Side-chain substitutions at a nanobody interface with an eL8-family protein

A helical proline, contacted by a threonine, a leucine and two phenylalanines of the starting nanobody, was the most distinctive residue of the site. It belonged to the target, a ribosomal protein eL8/eL30/eS12/Gadd45 domain-containing protein from Bacillota. All structures and binding effects described here were computed, and none was measured.

Target sequence: MRCTSGWRGRWRRMDKELSLLGLCRKAGKLQWGFDMCRESARAKKAALLVAAADVSEKTYKNLRYEADRAGIRAVRLSADMAELGRACGIRAGVASVEDPGFAKAILKERGDRDPGEKEE

Starting nanobody, numbered sequentially: QVQLQESGGGLVQAGDSLRLSCTTSGSTFGFYRMGWFRQAPGEEREFGASIGSRGRTNYADSVKGRFTISRDNAKNTVYLQMNSLKAEDTAVYYCAARLAFALPGESGYAYWGQGTQVTVSS

The two are predicted to dock like this:
């Protein structure tokens, strides 16, 4: 059994990530599936690309490539694909967050504490 | 998704001042670091100045002390005050925006205006 503090911290992060993604979808600001994420990034609509914890490393590498080309981040979620599907009603391992507010909030929950300005 | 419109360029004489403006569309201005870049004919685009969502500024050495970047979040507008202009400041000036949490460096600037010409006659 993992430490209760570490286990609870991971569980809370997962719940908050899924809640934010669900709200993002309800707001019409979520795209999902690799092709839609690629188009979202290339059209400069994406603020953040996310991948379920259990997507293959190849899929994640390809997602990161698209994010890098668009000047945005790609991150791996704490939630797996099944959890993402149940919480957000999507059948995909990757998604594009098309709102900077939701993107910032998700990054904060991932432990990217104070994801403030990057210097030039 | 984010549209940028520069204004304020023109022809001036060396020593003059000029103020450029860049207005952004939408309600997400506060998430962006704004920058001014310039490109002289036949040269690569170069960084001039940037200002973060909380007001932190950075300047290229070539303009430091002469140019001042500022922003008005209520008007979704960023400004470049250019003083003591020199012939070598002649360029197309571009407004650009990046998300504060984007990748570092120029590659993170995803949105660019069409540019405004500044010509400084000596």

Binder T28 and F31 in CDR1, and L99 and F101 in CDR3, met that proline, target P100. Binder A110 and Y111 hydrogen-bonded to target K44, while binder R33 formed salt bridges with target E117 and E120. Each step made substitutions in the template, the best binder so far.

(1) F101->M + L103->H gave far worse predicted binding than the template. Binder F101 had rested against target P100, A103, K104 and L107, and binder L103 against target D68. The variant could not be placed reliably; losing the flat ring may have contributed.

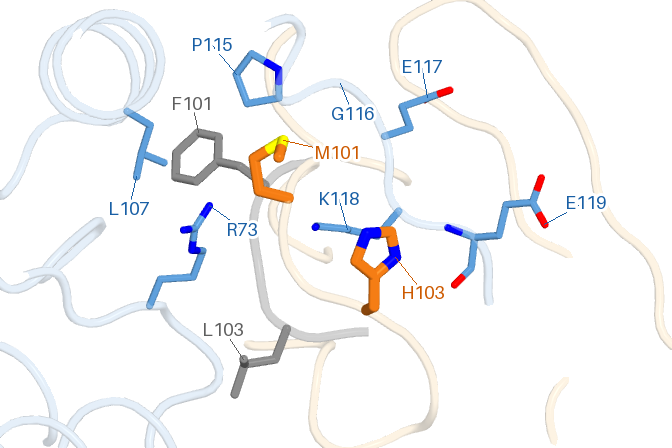
F101->M + L103->H overlaid on the template pose near target R73, L107 and P115, with old side chains gray, new ones orange and target residues blue. Only one of the repeated predictions is pictured each time, with dashes for its possible hydrogen bonds; only those that persist from model to model count as bonds in the text.

(2) With F31->W + G105->Y + S107->N + Y109->L, predicted affinity worsened sharply. Binder F31 had covered target P100, G101 and K104, and binder Y109 had hydrogen-bonded to target E120, which a leucine side chain cannot do. No dependable complex emerged to show which change mattered.

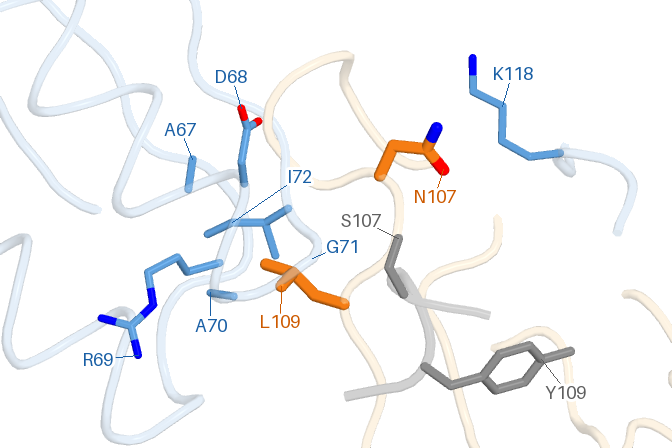
Y109->L + S107->N overlaid on the template pose near target D68, G71 and K118.

(3) Once S50->T + L99->V + S107->N was made, binding was expected to be much poorer. Binder S50 and S107 had only grazed the target, whereas L99 lay against target A47 and P100. The shorter valine perhaps failed to reach them, although the variant's position was uncertain.

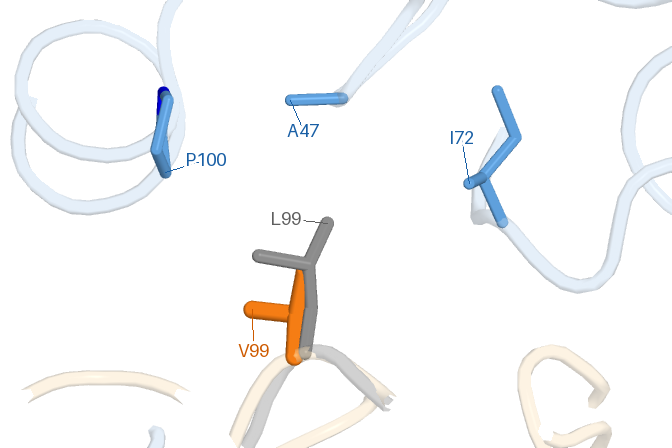
L99->V overlaid on the template pose beside target A47, I72 and P100.

(4) Taken as a set, A100->K + A102->P + S107->T appeared to disfavor modelled binding strongly. Binder A100 had touched target E117 and shared a backbone hydrogen bond with target K118; the other two made little contact. A long lysine or rigid proline may have disturbed the loop, but no convincing arrangement was found.

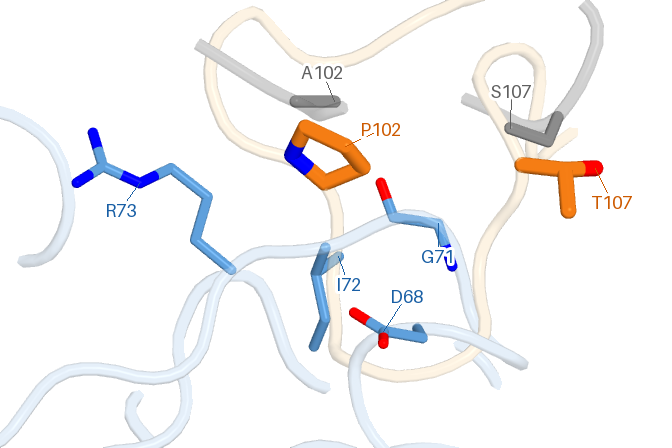
S107->T + A102->P overlaid on the template pose near target D68, G71 and I72.

(5) Predicted binding after L99->Y + F101->W + P104->N improved, and this variant became the template. Binder Y99 kept target A47 and P100 and added I72. Binder W101 retained the phenylalanine's partners, reached target R73 and P115, and hydrogen-bonded to the target A47 backbone. Binder N104 remained marginal, so the larger aromatics were the likelier contributors, though neither was tested alone.

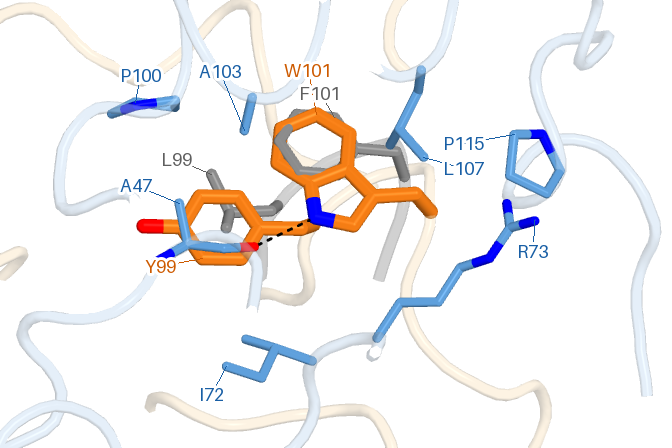
F101->W + L99->Y among target A47, I72, P100 and L107.

(6) For computed binding, A110->P was beneficial, and it was carried forward. Binder A110 had by now only brushed target K44 and A70. Proline made a backbone hydrogen bond to K44 and lay against target A70 and G71. Binder A102 also gained target G71 and I72, while binder T28 left target P100. The proline ring plausibly added nonpolar surface and steadied the loop.

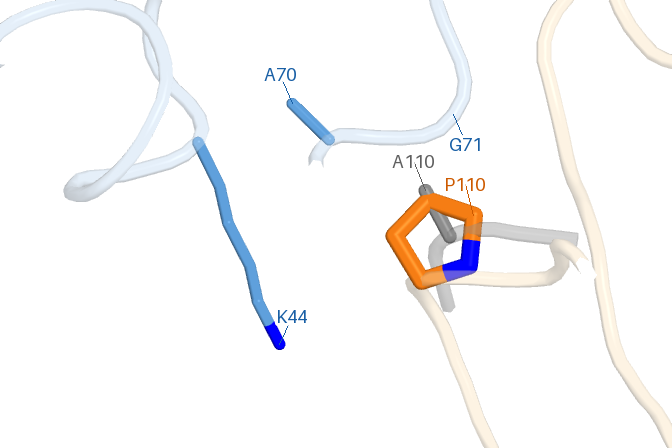
A110->P beside target K44, A70 and G71.

(7) Against the template, F31->S + R33->L + R56->T was predicted to bind far worse. Serine removed the ring covering target P100, and binder R56 had engaged target E117 and E120, where positive charge should be welcome. Binder R33 by then only skimmed target G116. Without a trustworthy complex, the losses of packing and charge remained possible explanations.

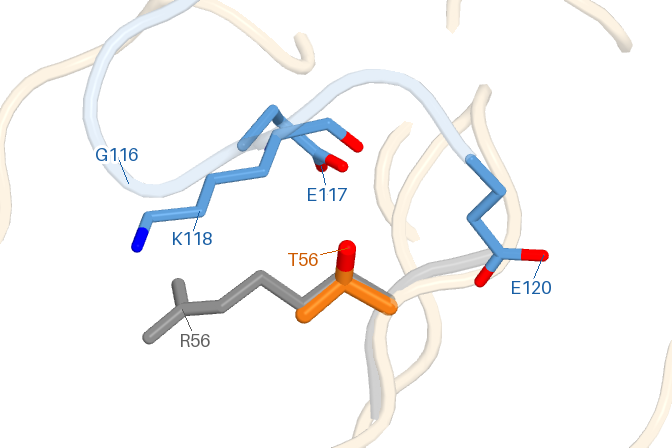
R56->T overlaid on the template pose near target E117 and E120.

(8) R54->N + Y111->D came next, and predicted affinity fell steeply. Binder R54 had formed a salt bridge with target E119, despite lying near target R113. Binder Y111 had leaned on target K44 and hydrogen-bonded to its backbone. The shorter replacements probably sustained neither interaction, though their placement was unresolved.

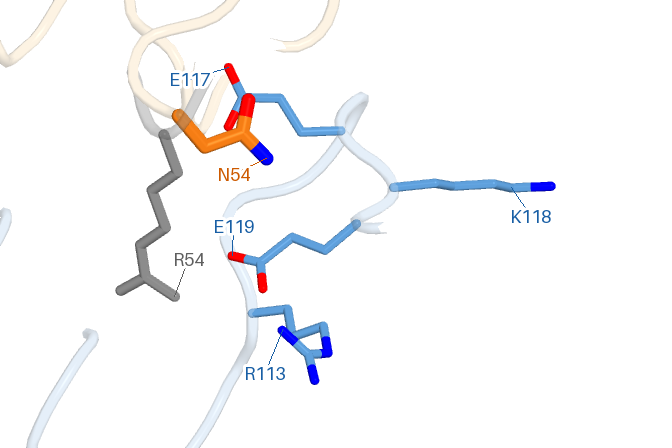
R54->N near target R113, E117 and E119.

(9) With F31->I + L103->V + P110->D in place, binding was expected to be far poorer. Binder F31 had contacted target P100, binder L103 target R73 and P115, and binder P110 target K44, A70 and G71. No reliable geometry resulted, but giving up the favorable proline was one plausible cost.

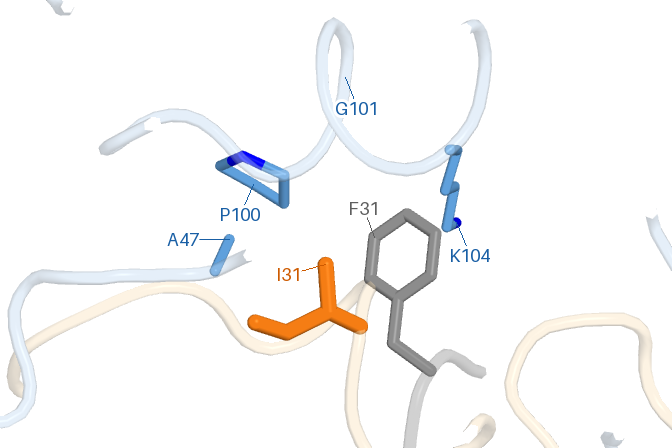
F31->I beside target P100, G101 and K104.

(10) Taken together, S53->R + A100->F appeared to favor modelled binding, and both entered the template. Binder R53 replaced a hydrogen bond to target D114 with a salt bridge and engaged target E117, although it approached the like-charged target K104. Where alanine had made only glancing contact, binder F100 pressed against target K104, D114 and P115 and bonded backbone to backbone with G116. Binder R54 also paired with target D114. Charge complementarity and added bulk may both have helped.

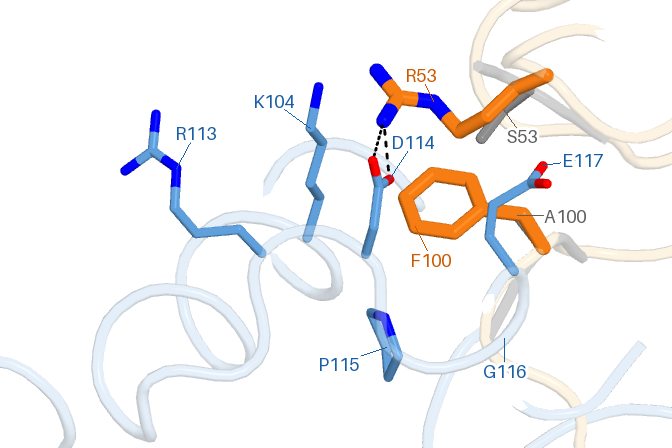
A100->F + S53->R among target K104, D114, P115 and E117.

(11) Predicted binding after L103->Y + G105->S was essentially unchanged, so the template stood. Binder Y103 kept target R73, added A67 and D68, and hydrogen-bonded to target R64 and the A74 backbone; binder S105 scarcely reached D68. Contacts lost by binder R54, R56 and F100 may have offset these gains.

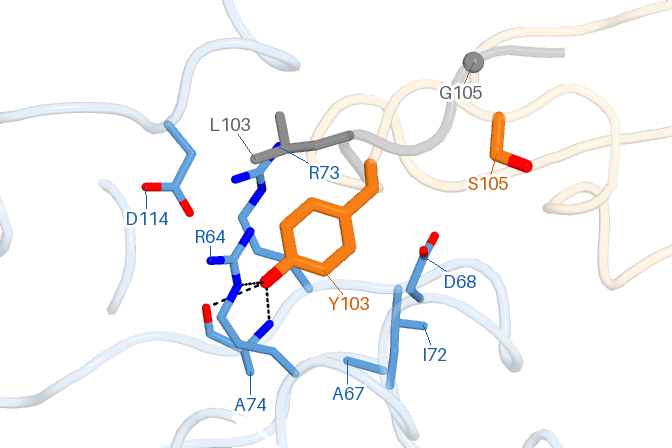
L103->Y + G105->S near target R64, D68, R73 and A74.

(12) For computed binding, R54->K + Y99->I + G105->P + Y109->F was harmful. Binder K54 touched target E117 but lacked arginine's salt bridge to D114. Binder I99 kept the tyrosine's partners, and positions 105 and 109 still had no stable contact. Elsewhere, binder Y111 lost its hydrogen bond to target K44 while other contacts formed, leaving no clear cause.

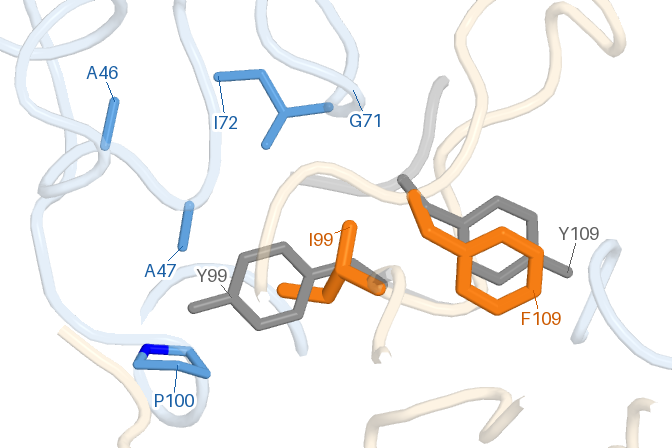
Y99->I + Y109->F near target A47, I72 and P100.

(13) G52->N + R53->G + L103->I + Y111->K gave far worse predicted binding than the template. The set removed the arginine paired with target D114 and the tyrosine lying on target K44, either of which could have been costly. Binder L103 had met target R73, and binder G52 was peripheral. The new contacts could not be established.

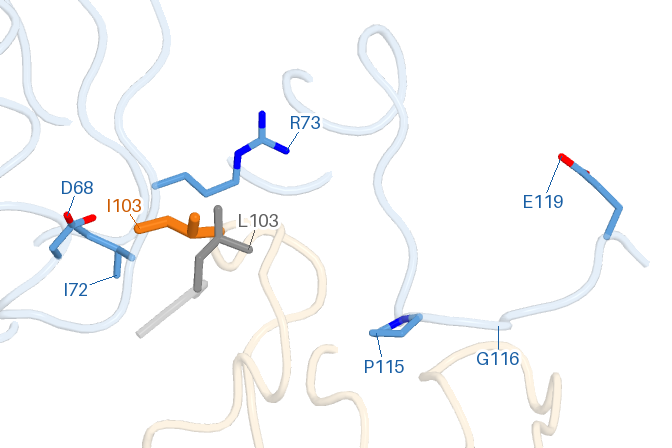
L103->I near target D68, R73 and P115.

(14) With R54->K alone, predicted affinity was maintained, and the template kept arginine. The salt bridge moved from target D114 to E117, suggesting that this acidic stretch accepted either cation. The loss in step 12 therefore probably involved the other substitutions.

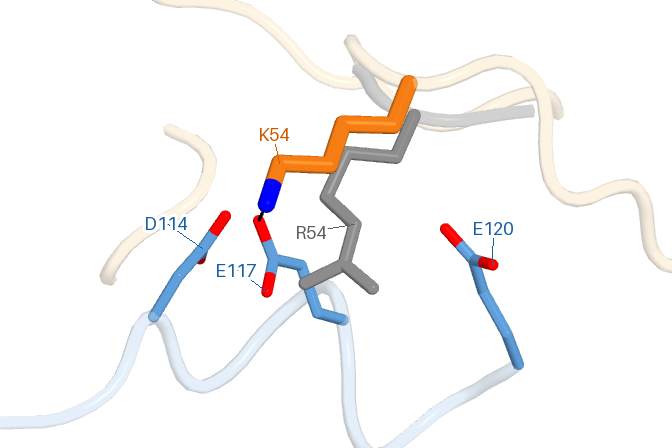
R54->K beside target D114, E117 and E120.

(15) Once F31->Y + Y111->V was made, binding was expected to be much poorer. Binder Y31 kept target P100 and K104 but lost G101. Binder V111 no longer held target K44, and binder Q1 lost target A43 and K44 as well. Release of this edge seemed the likelier cause, although the added hydroxyl at position 31 could not be excluded.

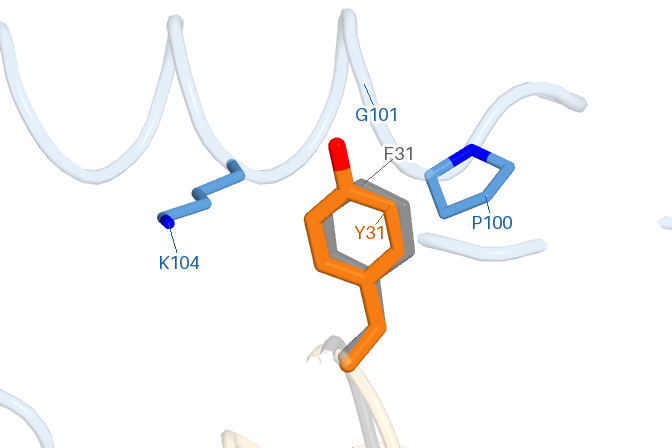
F31->Y beside target P100, G101 and K104.

(16) As a group, F100->Y + L103->Y + G105->S + S107->G appeared to favor modelled binding and was retained. Both tyrosines lay against target P115, although binder Y100 lost the phenylalanine's other contacts. Binder S105 and the G107 backbone hydrogen-bonded to the target D68 backbone, and S105 also met target G71. Since L103->Y + G105->S had been neutral, the gain presumably required at least one of the other substitutions. Glycine may have let the loop approach more closely.

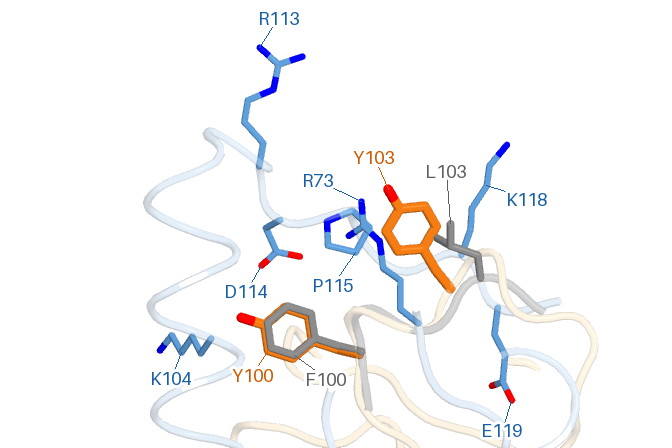
F100->Y + L103->Y near target R73, K104, D114 and P115.

The design from step 16 was the best overall and was predicted to bind far better than the start. It carried S53->R + L99->Y + A100->Y + F101->W + L103->Y + P104->N + G105->S + S107->G + A110->P.

Final sequence: QVQLQESGGGLVQAGDSLRLSCTTSGSTFGFYRMGWFRQAPGEEREFGASIGRRGRTNYADSVKGRFTISRDNAKNTVYLQMNSLKAEDTAVYYCAARYYWAYNSEGGYPYWGQGTQVTVSS

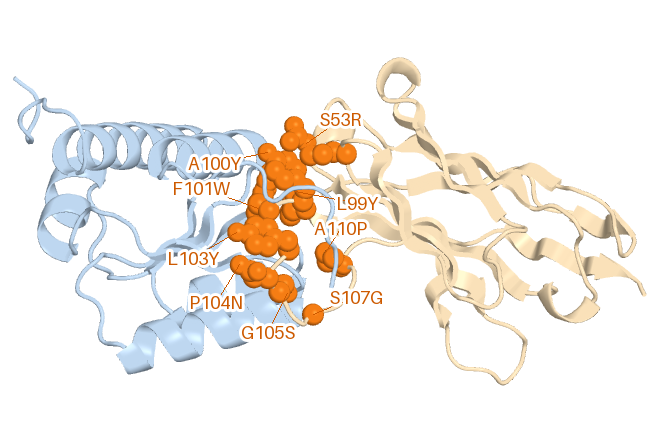
The final complex, with the target pale blue, the binder pale orange and side chains differing from the start as orange spheres.

The predictions favored a binder with aromatic F31, Y99 and W101 around target P100, extending toward target A47, I72 and L107. They also favored binder P110 and Y111 at target K44, the proline being the only gain isolated by a single substitution. Along the target's acidic tail, the preferred designs had arginine at binder position 53, with either arginine or lysine tolerated at 54. The best placed tyrosines at 100 and 103 against target P115, and small residues at 105 and 107 beside the target D68 backbone. The predictions argued against replacing binder F31 or Y111, shrinking positions 99 or 101, or removing positive charge from CDR2, although each of these cautions rested on combined substitutions.